Interviewer: A glutamate on a loop of the toxin FitB from Rosistilla meets all three binding loops, or CDRs, of our starting nanobody.

The target sequence is: MFLLDTDHVSVLQRATGHSFEQLIRRLQSVPEENVFLSIVTFHERFRGWTSLIAKAKTDASVVLAYQRLRETLQEFSDVQLADFDDAAAKVFASYRSQKIRIGTMDLRIASIAIANDLTLLTRNTVDFVRVPNLRFEDWTAA

The nanobody starts as: QVQLVESGGGLVQVGGSLRLSCVVSGSVSRLNFMGWYRQAPGKRREMVADIFYLNATVYAGSVKGRFTISRDNAKKTSYLQMNNVKPEDTGVYYCRLRRPPDYWGQGTQVTVSS

Predicted starting complex, target first:
Amino acid sequence: MFLLDTDHVSVLQRATGHSFEQLIRRLQSVPEENVFLSIVTFHERFRGWTSLIAKAKTDASVVLAYQRLRETLQEFSDVQLADFDDAAAKVFASYRSQKIRIGTMDLRIASIAIANDLTLLTRNTVDFVRVPNLRFEDWTAA
Amino acid sequence: QVQLVESGGGLVQVGGSLRLSCVVSGSVSRLNFMGWYRQAPGKRREMVADIFYLNATVYAGSVKGRFTISRDNAKKTSYLQMNNVKPEDTGVYYCRLRRPPDYWGQGTQVTVSS
Repeated sequence: MFLLDTDHVSVLQRATGHSFEQLIRRLQSVPEENVFLSIVTFHERFRGWTSLIAKAKTDASVVLAYQRLRETLQEFSDVQLADFDDAAAKVFASYRSQKIRIGTMDLRIASIAIANDLTLLTRNTVDFVRVPNLRFEDWTAA
Repeated sequence: QVQLVESGGGLVQVGGSLRLSCVVSGSVSRLNFMGWYRQAPGKRREMVADIFYLNATVYAGSVKGRFTISRDNAKKTSYLQMNNVKPEDTGVYYCRLRRPPDYWGQGTQVTVSS
């Protein structure tokens, strides 16, 4: 069972290119029930749109940014989301006590993957190799 | 329990258009990993189009640019829009829902005539 990191979600959303073709080829071999997105990725997308709303200089830009926010809500309500719950929080606290030196959001995604026994799909293998017991793969690579 | 029913097949002239529908009934809330497949007489069933999370789509090379897969989760329906059809598009078209187990429809015939 698999968890898409934010970079793999971005590849799906771009929907073109070699990375997309590699990712899709692998997704064609698995059922939906085996594939999750992370609530942390939704948080990051949501922050991006609310930041654009705050910086918008025209009403037209605000309208467009709110439309994108609405679409993000719909898209993520239609997928299997893995949550940062109490089990993930315990894993996260354990990793922090071990002083694992990767970004906080990345460590939260890793903690979700561990707590749910998921293999993390990510392009950031350099950072995630530092996380004990984490299984990860890059499905965008050849 | 879960049933897939295709509709919209029939006779269409070369260069014409046809829209296939697949209605899903039963205990299913999402149609994220769905596909359309086809089988011509004497040939293996082949993928025509697949759709995944976030509306990511992939098409067989022979239909790319002519066919469009979509879904409406509220109606529990997947669509295949077939434009500029060719004689080689003739066959039985099946919808597929990728869940354990995979679900298949009974198929709908598409016949392209000159």

How should we read the results?

Designer: Every structure and effect here is computed, and none is confirmed by experiment. Numbering is sequential along each chain, with no antibody scheme, and that glutamate is target Glu32. Each mutant is built on and compared with the current lead, the best design so far.

Interviewer: What do the binder replacements Asn32Tyr, Arg98Ser and Pro100Tyr do?

Designer: They are predicted to diminish binding. In CDR1, Tyr32 still lies against target Glu32 but loses asparagine's hydrogen bonds to it. In CDR3, Ser98 and Tyr100 only graze target Gln28, giving up arginine's hydrogen bonds and proline's contact with target Pro31 and Glu33. Both loops seem to loosen, so the starting design stays.

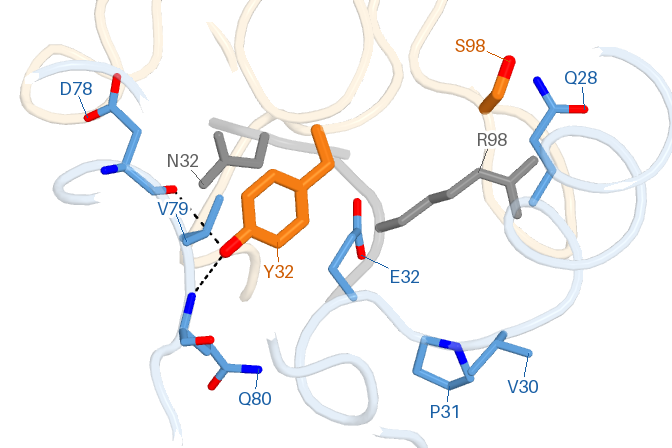
Asn32Tyr and Arg98Ser near target Gln28, Glu32 and Asp78, with old side chains gray, new ones orange and target residues blue. Dashes in these pictures mark polar contacts in a single prediction; the description keeps to bonds found in a majority of the models.

Interviewer: What about Leu31Ile, Phe52Tyr and Arg98Ile?

Designer: This mutant is predicted to improve binding and becomes the current lead. In CDR2, Tyr52 keeps contact with target Ile24, trades Leu27 for Phe20 and hydrogen-bonds to Gln28. Ile98 rests on that glutamine without arginine's hydrogen bonds, while Ile31 in CDR1 just brushes target Glu32. The whole pose shifts too, so no single replacement can take the credit.

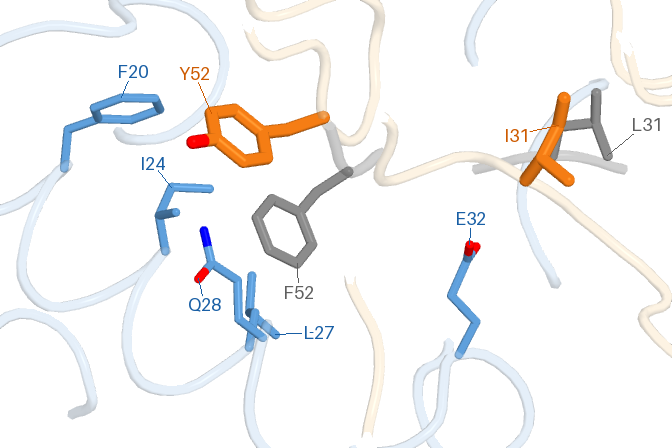
Phe52Tyr and Leu31Ile with target Phe20, Ile24, Gln28 and Glu32.

Interviewer: How do Arg30Glu, Asn32Tyr and Tyr53Met fare?

Designer: They are predicted to impair binding severely. In CDR1, Glu30 loses arginine's hydrogen bond to the backbone of target Asp78 and brings negative charge toward an acidic area. Tyr32 again forfeits the bonds to target Glu32. In CDR2, Met53 keeps only target Val35 and Val79 from the broader surface the ring covers. Any of these could contribute.

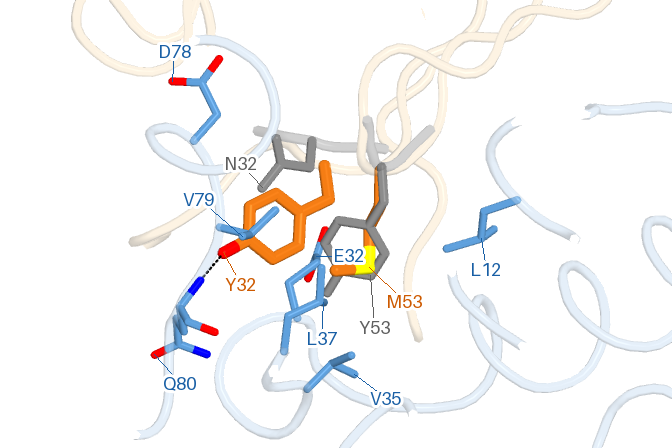
Tyr53Met and Asn32Tyr beside target Glu32, Val35 and Val79.

Interviewer: And Phe33Met alone?

Designer: It is predicted to boost binding, and it is carried forward. In CDR1, Phe33 touches target Leu27 and Gln28, whereas methionine touches only Gln28. Binder Tyr53 also loses some packing, so the contacts don't explain the gain. A flexible side chain may simply fit more easily against this helix than a rigid ring.

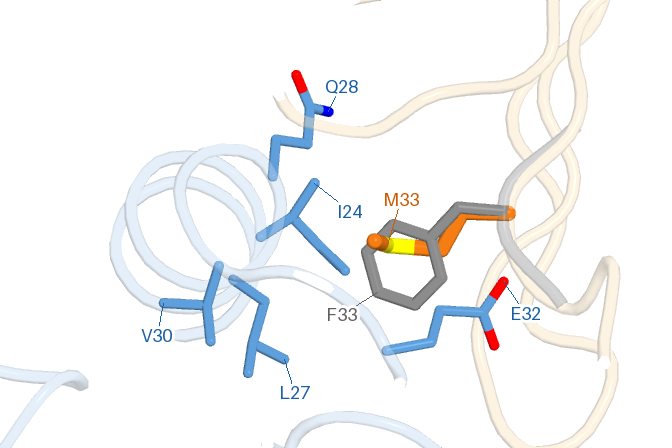
Phe33Met with target Leu27 and Gln28.

Interviewer: What happens with Ile31Trp, Asn32His and Pro100Leu?

Designer: Together they are predicted to diminish binding. His32 keeps asparagine's hydrogen bonds, and the backbones of Trp31 and Leu100 bond to target Glu32 and Gln28, respectively. Elsewhere, however, binder Arg30 loses its bond to target Asp78, and binder Tyr52 its bond to target Gln28. The bulkier residues may gain local contacts at their neighbours' expense.

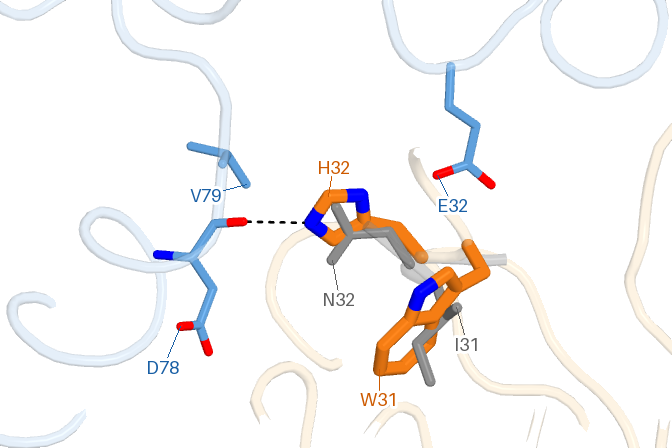
Asn32His and Ile31Trp near target Glu32, Asp78 and Val79.

Interviewer: What does the reversal Tyr52Phe do?

Designer: Predicted binding is about the same, so Tyr52 stays. Phenylalanine lacks the hydroxyl and loses the hydrogen bond to target Gln28, but still covers Phe20, Ile24 and Gln28 on the target helix. The ring's packing appears to matter more than that bond.

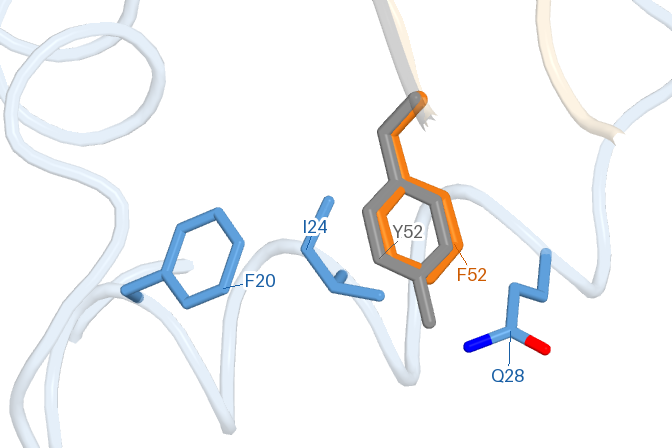
Tyr52Phe against target Phe20, Ile24 and Gln28.

Interviewer: And Ile31Val?

Designer: It leaves predicted binding essentially unchanged. Both side chains merely skim target Glu32, so trimming a carbon probably removes little of use. Binder Met33 loses its contact with target Gln28 at no evident cost.

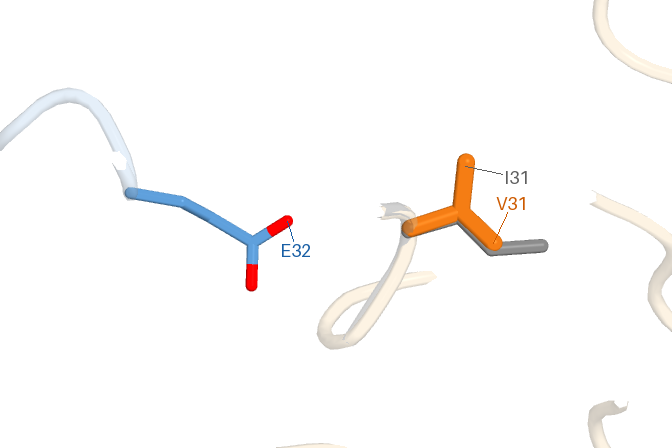
Ile31Val beside target Glu32.

Interviewer: How about Arg30Thr?

Designer: Binding is predicted to hold steady. Arginine bonds to the backbone of target Asp78 and lies along Val79 and Gln80, while the shorter threonine bonds to target Glu32 instead. One polar contact may compensate for the other. The current lead keeps arginine.

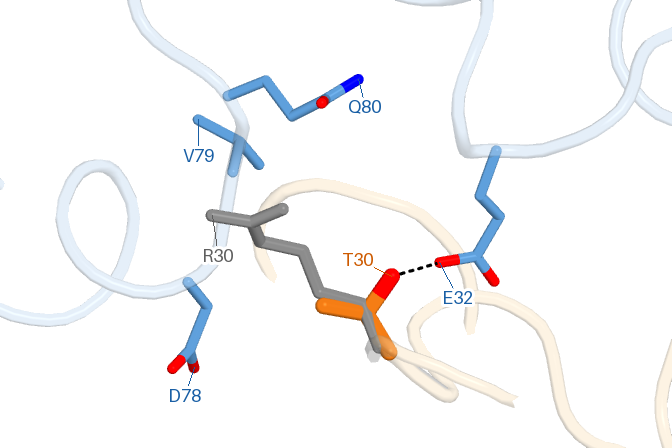
Arg30Thr with target Glu32, Asp78, Val79 and Gln80.

Interviewer: What comes of Arg30Tyr, Leu54Phe and Arg99Gln?

Designer: The combination is predicted to impair binding. Tyr30 stays against the target but loses the bond to its Asp78, and neutral Gln99 in CDR3 cannot keep arginine's salt bridge to target Glu33. In CDR2, Phe54 touches the same target residues as leucine, including Val9, Leu12, Leu37 and Phe76. The lost polar contacts are plausible causes, though neither is isolated.

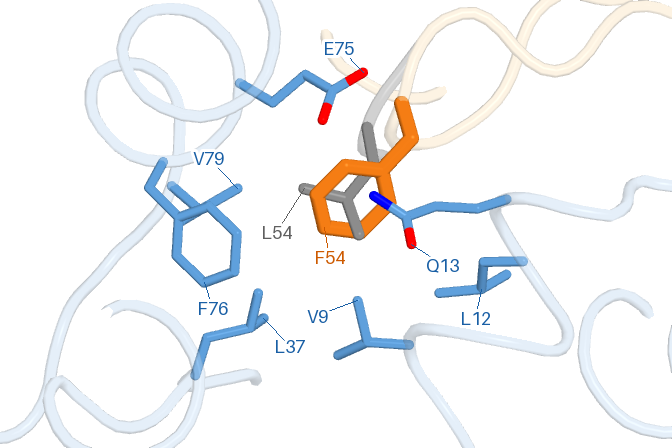
Leu54Phe among target Val9, Leu12, Leu37 and Phe76.

Interviewer: And Ile31Leu, Tyr52Arg and Leu54Arg?

Designer: These are predicted to diminish binding sharply. The nanobody can no longer be placed reliably, so there are no new contacts to read. Tyr52 and Leu54 ordinarily face largely hydrophobic target surfaces, and I infer that burying charged arginines there is costly, because they must shed water.

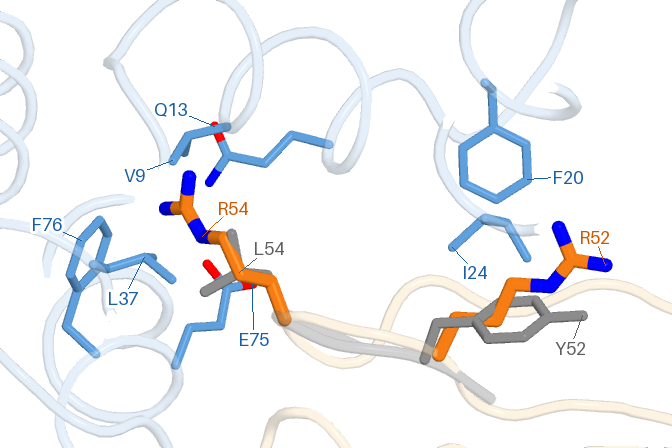
Leu54Arg and Tyr52Arg laid onto the earlier design's pose, near target Val9, Phe20, Ile24 and Leu37.

Interviewer: What does Leu54Gln do by itself?

Designer: It makes little difference to predicted binding, and leucine stays. Glutamine keeps contact with target Val9, Leu12 and Gln13, loses Leu37, Glu75 and Phe76, and adds a hydrogen bond to Gln13. A neutral polar residue seems acceptable here when it finds a partner.

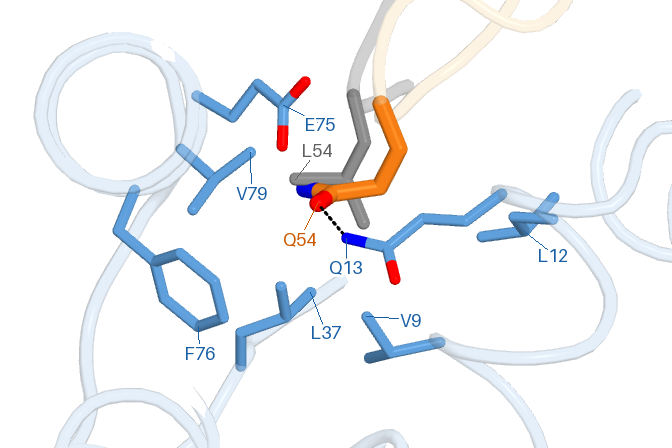
Leu54Gln with target Val9, Leu12, Gln13 and Leu37.

Interviewer: How do Arg30Gln, Ala56Ile and Pro100Tyr compare?

Designer: They are predicted to impair binding. Gln30 loses the bond to target Asp78. In CDR2, Ile56 meets target Leu12 and Gln13 instead of alanine's partner, Phe20. Tyr100 gains a backbone bond to target Gln28 but leaves Pro31, and binder Tyr52 loses its hydrogen bond. The larger side chains at 56 and 100 may unsettle the fit.

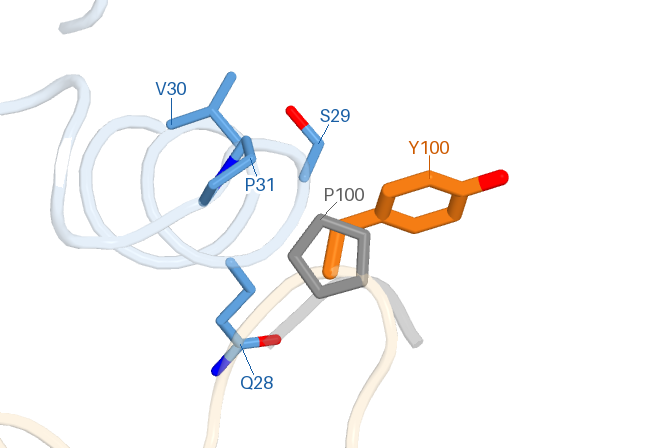
Pro100Tyr along target Gln28, Ser29, Val30 and Pro31.

Interviewer: What if Arg30Thr comes with Val58Asn and Ile98His?

Designer: That mutant is predicted to diminish binding. Thr30 again bonds to target Glu32, and since it is tolerated alone, suspicion falls on its companions. In CDR2, polar Asn58 gives up valine's hydrophobic contact with target Phe20. His98 still rests on target Gln28, but binder Tyr52 no longer bonds to that residue.

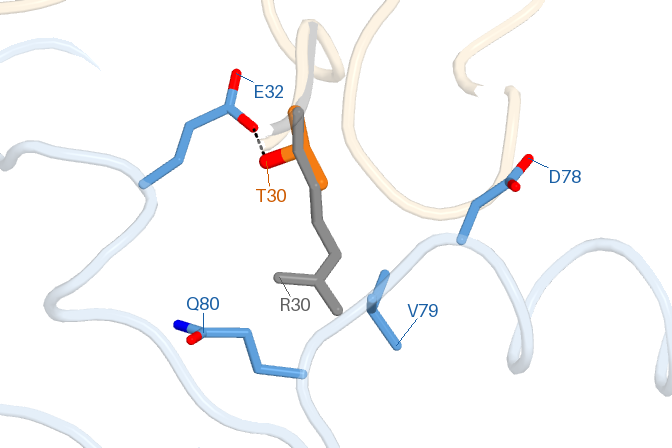
Arg30Thr near target Glu32 and Asp78.

Interviewer: And Tyr53Asp?

Designer: This replacement is predicted to impair binding. Tyrosine lies against target Leu27, Glu32 and Val35. Aspartate loses that packing and puts a negative charge beside Glu32, which probably repels it. The salt bridge from binder Arg99 to target Glu33 also disappears.

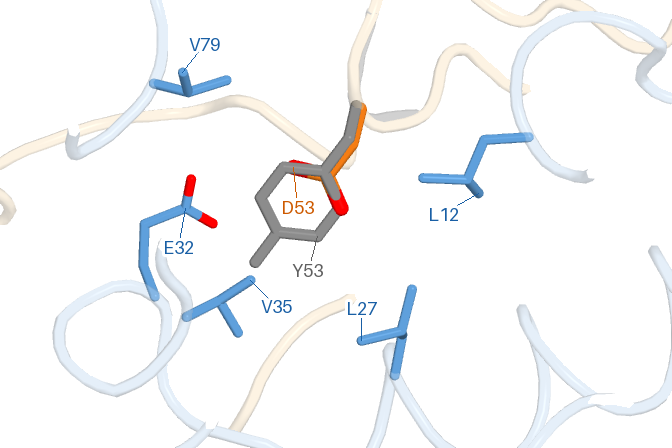
Tyr53Asp with target Leu27, Glu32 and Val35.

Interviewer: What about Arg30Leu, Ala56Trp and Ile98Ser?

Designer: They are predicted to diminish binding greatly. No dependable bound arrangement emerges, so any explanation is tentative. Leu30 has no side-chain hydrogen bonding, Trp56 may crowd the space by target Phe20, and Ser98 offers less surface to target Gln28.

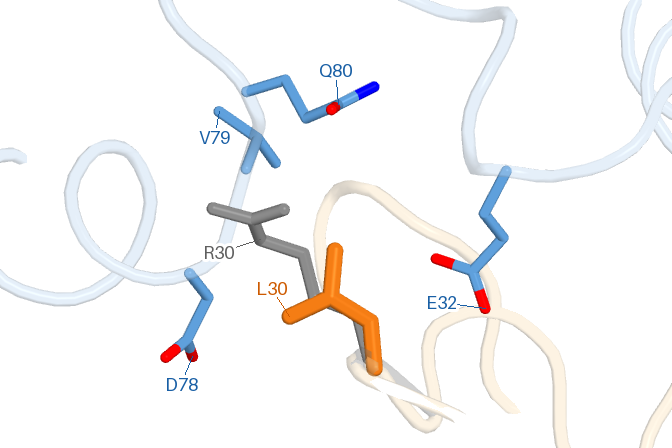
Arg30Leu laid onto the earlier design's pose, beside target Asp78, Val79 and Gln80.

Interviewer: How does Ala56Leu fare?

Designer: It is predicted to impair binding. Leucine keeps alanine's contact with target Phe20 and adds Ala15, so the contacts alone don't account for the result. Every mutant with a larger residue here does worse, which suggests limited room, although only this one isolates the position.

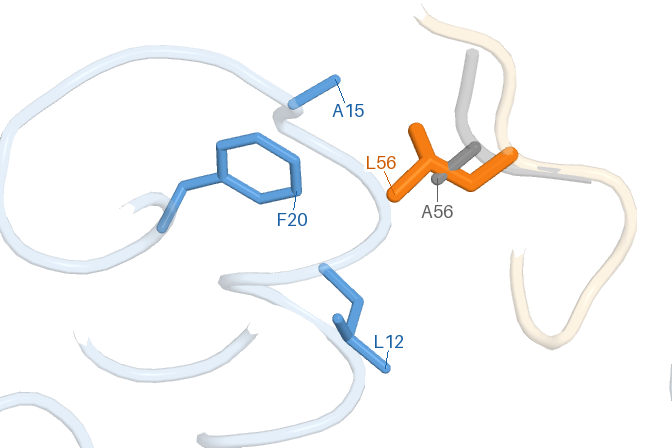
Ala56Leu near target Leu12, Ala15 and Phe20.

Interviewer: And the reversal Ile31Leu?

Designer: No real change in binding is predicted, so isoleucine stays. Either residue makes only glancing contact with target Glu32. Binder Asn32 loses its packing on that glutamate, while framework Asn73 gains a hydrogen bond to target Asp78. Position 31 seems indifferent among these aliphatic side chains.

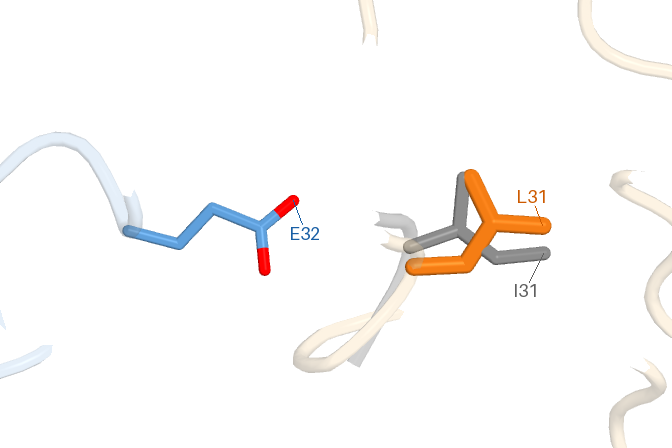
Ile31Leu next to target Glu32.

Interviewer: What do Tyr53Phe, Leu54Pro and Arg99Ser do?

Designer: They are predicted to impair binding heavily. Phe53 reaches additional target leucines, but Pro54 retains only target Leu12 from leucine's broad patch, and Ser99 loses the salt bridge to target Glu33. Proline's constrained backbone may also reshape CDR2, where Ala56 comes away from target Phe20.

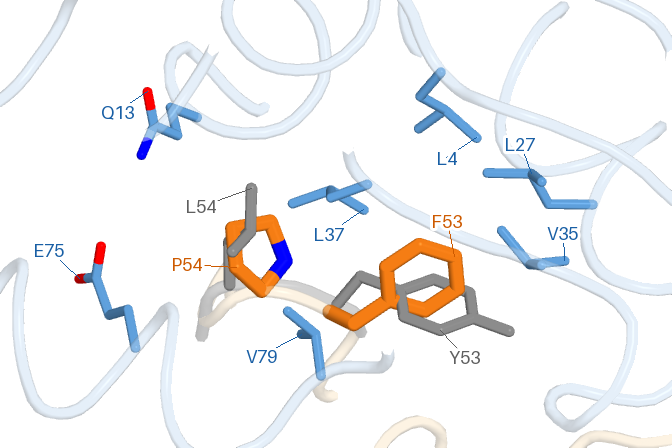
Tyr53Phe and Leu54Pro among target Leu4, Leu27, Val35 and Leu37.

Interviewer: Which design comes out best overall?

Designer: The one carrying Leu31Ile, Phe33Met, Phe52Tyr and Arg98Ile, which together are predicted to improve binding greatly over the start. Reversing position 31 or 52 changes little, which hints that Arg98Ile matters, but only Phe33Met shows a gain on its own.

Its sequence is: QVQLVESGGGLVQVGGSLRLSCVVSGSVSRINMMGWYRQAPGKRREMVADIYYLNATVYAGSVKGRFTISRDNAKKTSYLQMNNVKPEDTGVYYCRLIRPPDYWGQGTQVTVSS

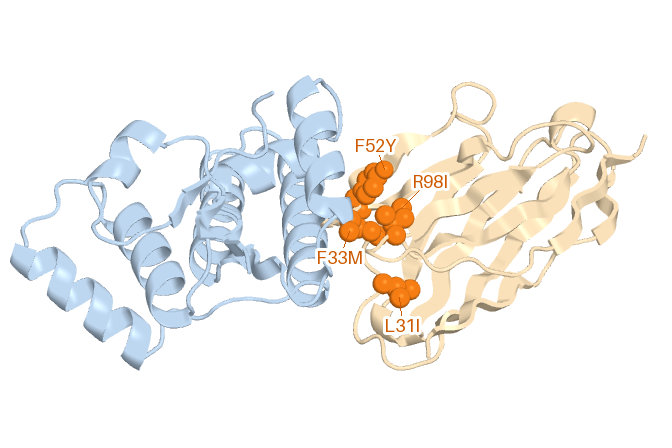
The whole final complex, with the target pale blue, the binder pale orange and side chains that differ from the start as orange spheres.

Interviewer: So what does this target want from a binder?

Designer: The predictions favor a largely hydrophobic CDR2. That means an aromatic ring at 52 against target Phe20 and Ile24, tyrosine at 53 against target Leu27 and Val35, and leucine or glutamine at 54. A small alanine at 56 and valine at 58 complete the contact with target Phe20. From the other loops, Met33 and Ile98 sit against target Gln28, with Pro100 along the stretch that follows it.

Around this surface they favor polar partners for the target's acidic residues: binder Asn32 bonding to target Glu32 and the Asp78 backbone, binder Arg99 pairing with target Glu33, and a hydrogen-bonding arginine or threonine at binder position 30. They disfavor aspartate at 53 and extra bulk at 56. With less certainty, because these come only in combinations, they also argue against tyrosine at 32, arginine at 52 or 54, proline at 54 and removing the positive charge at 99.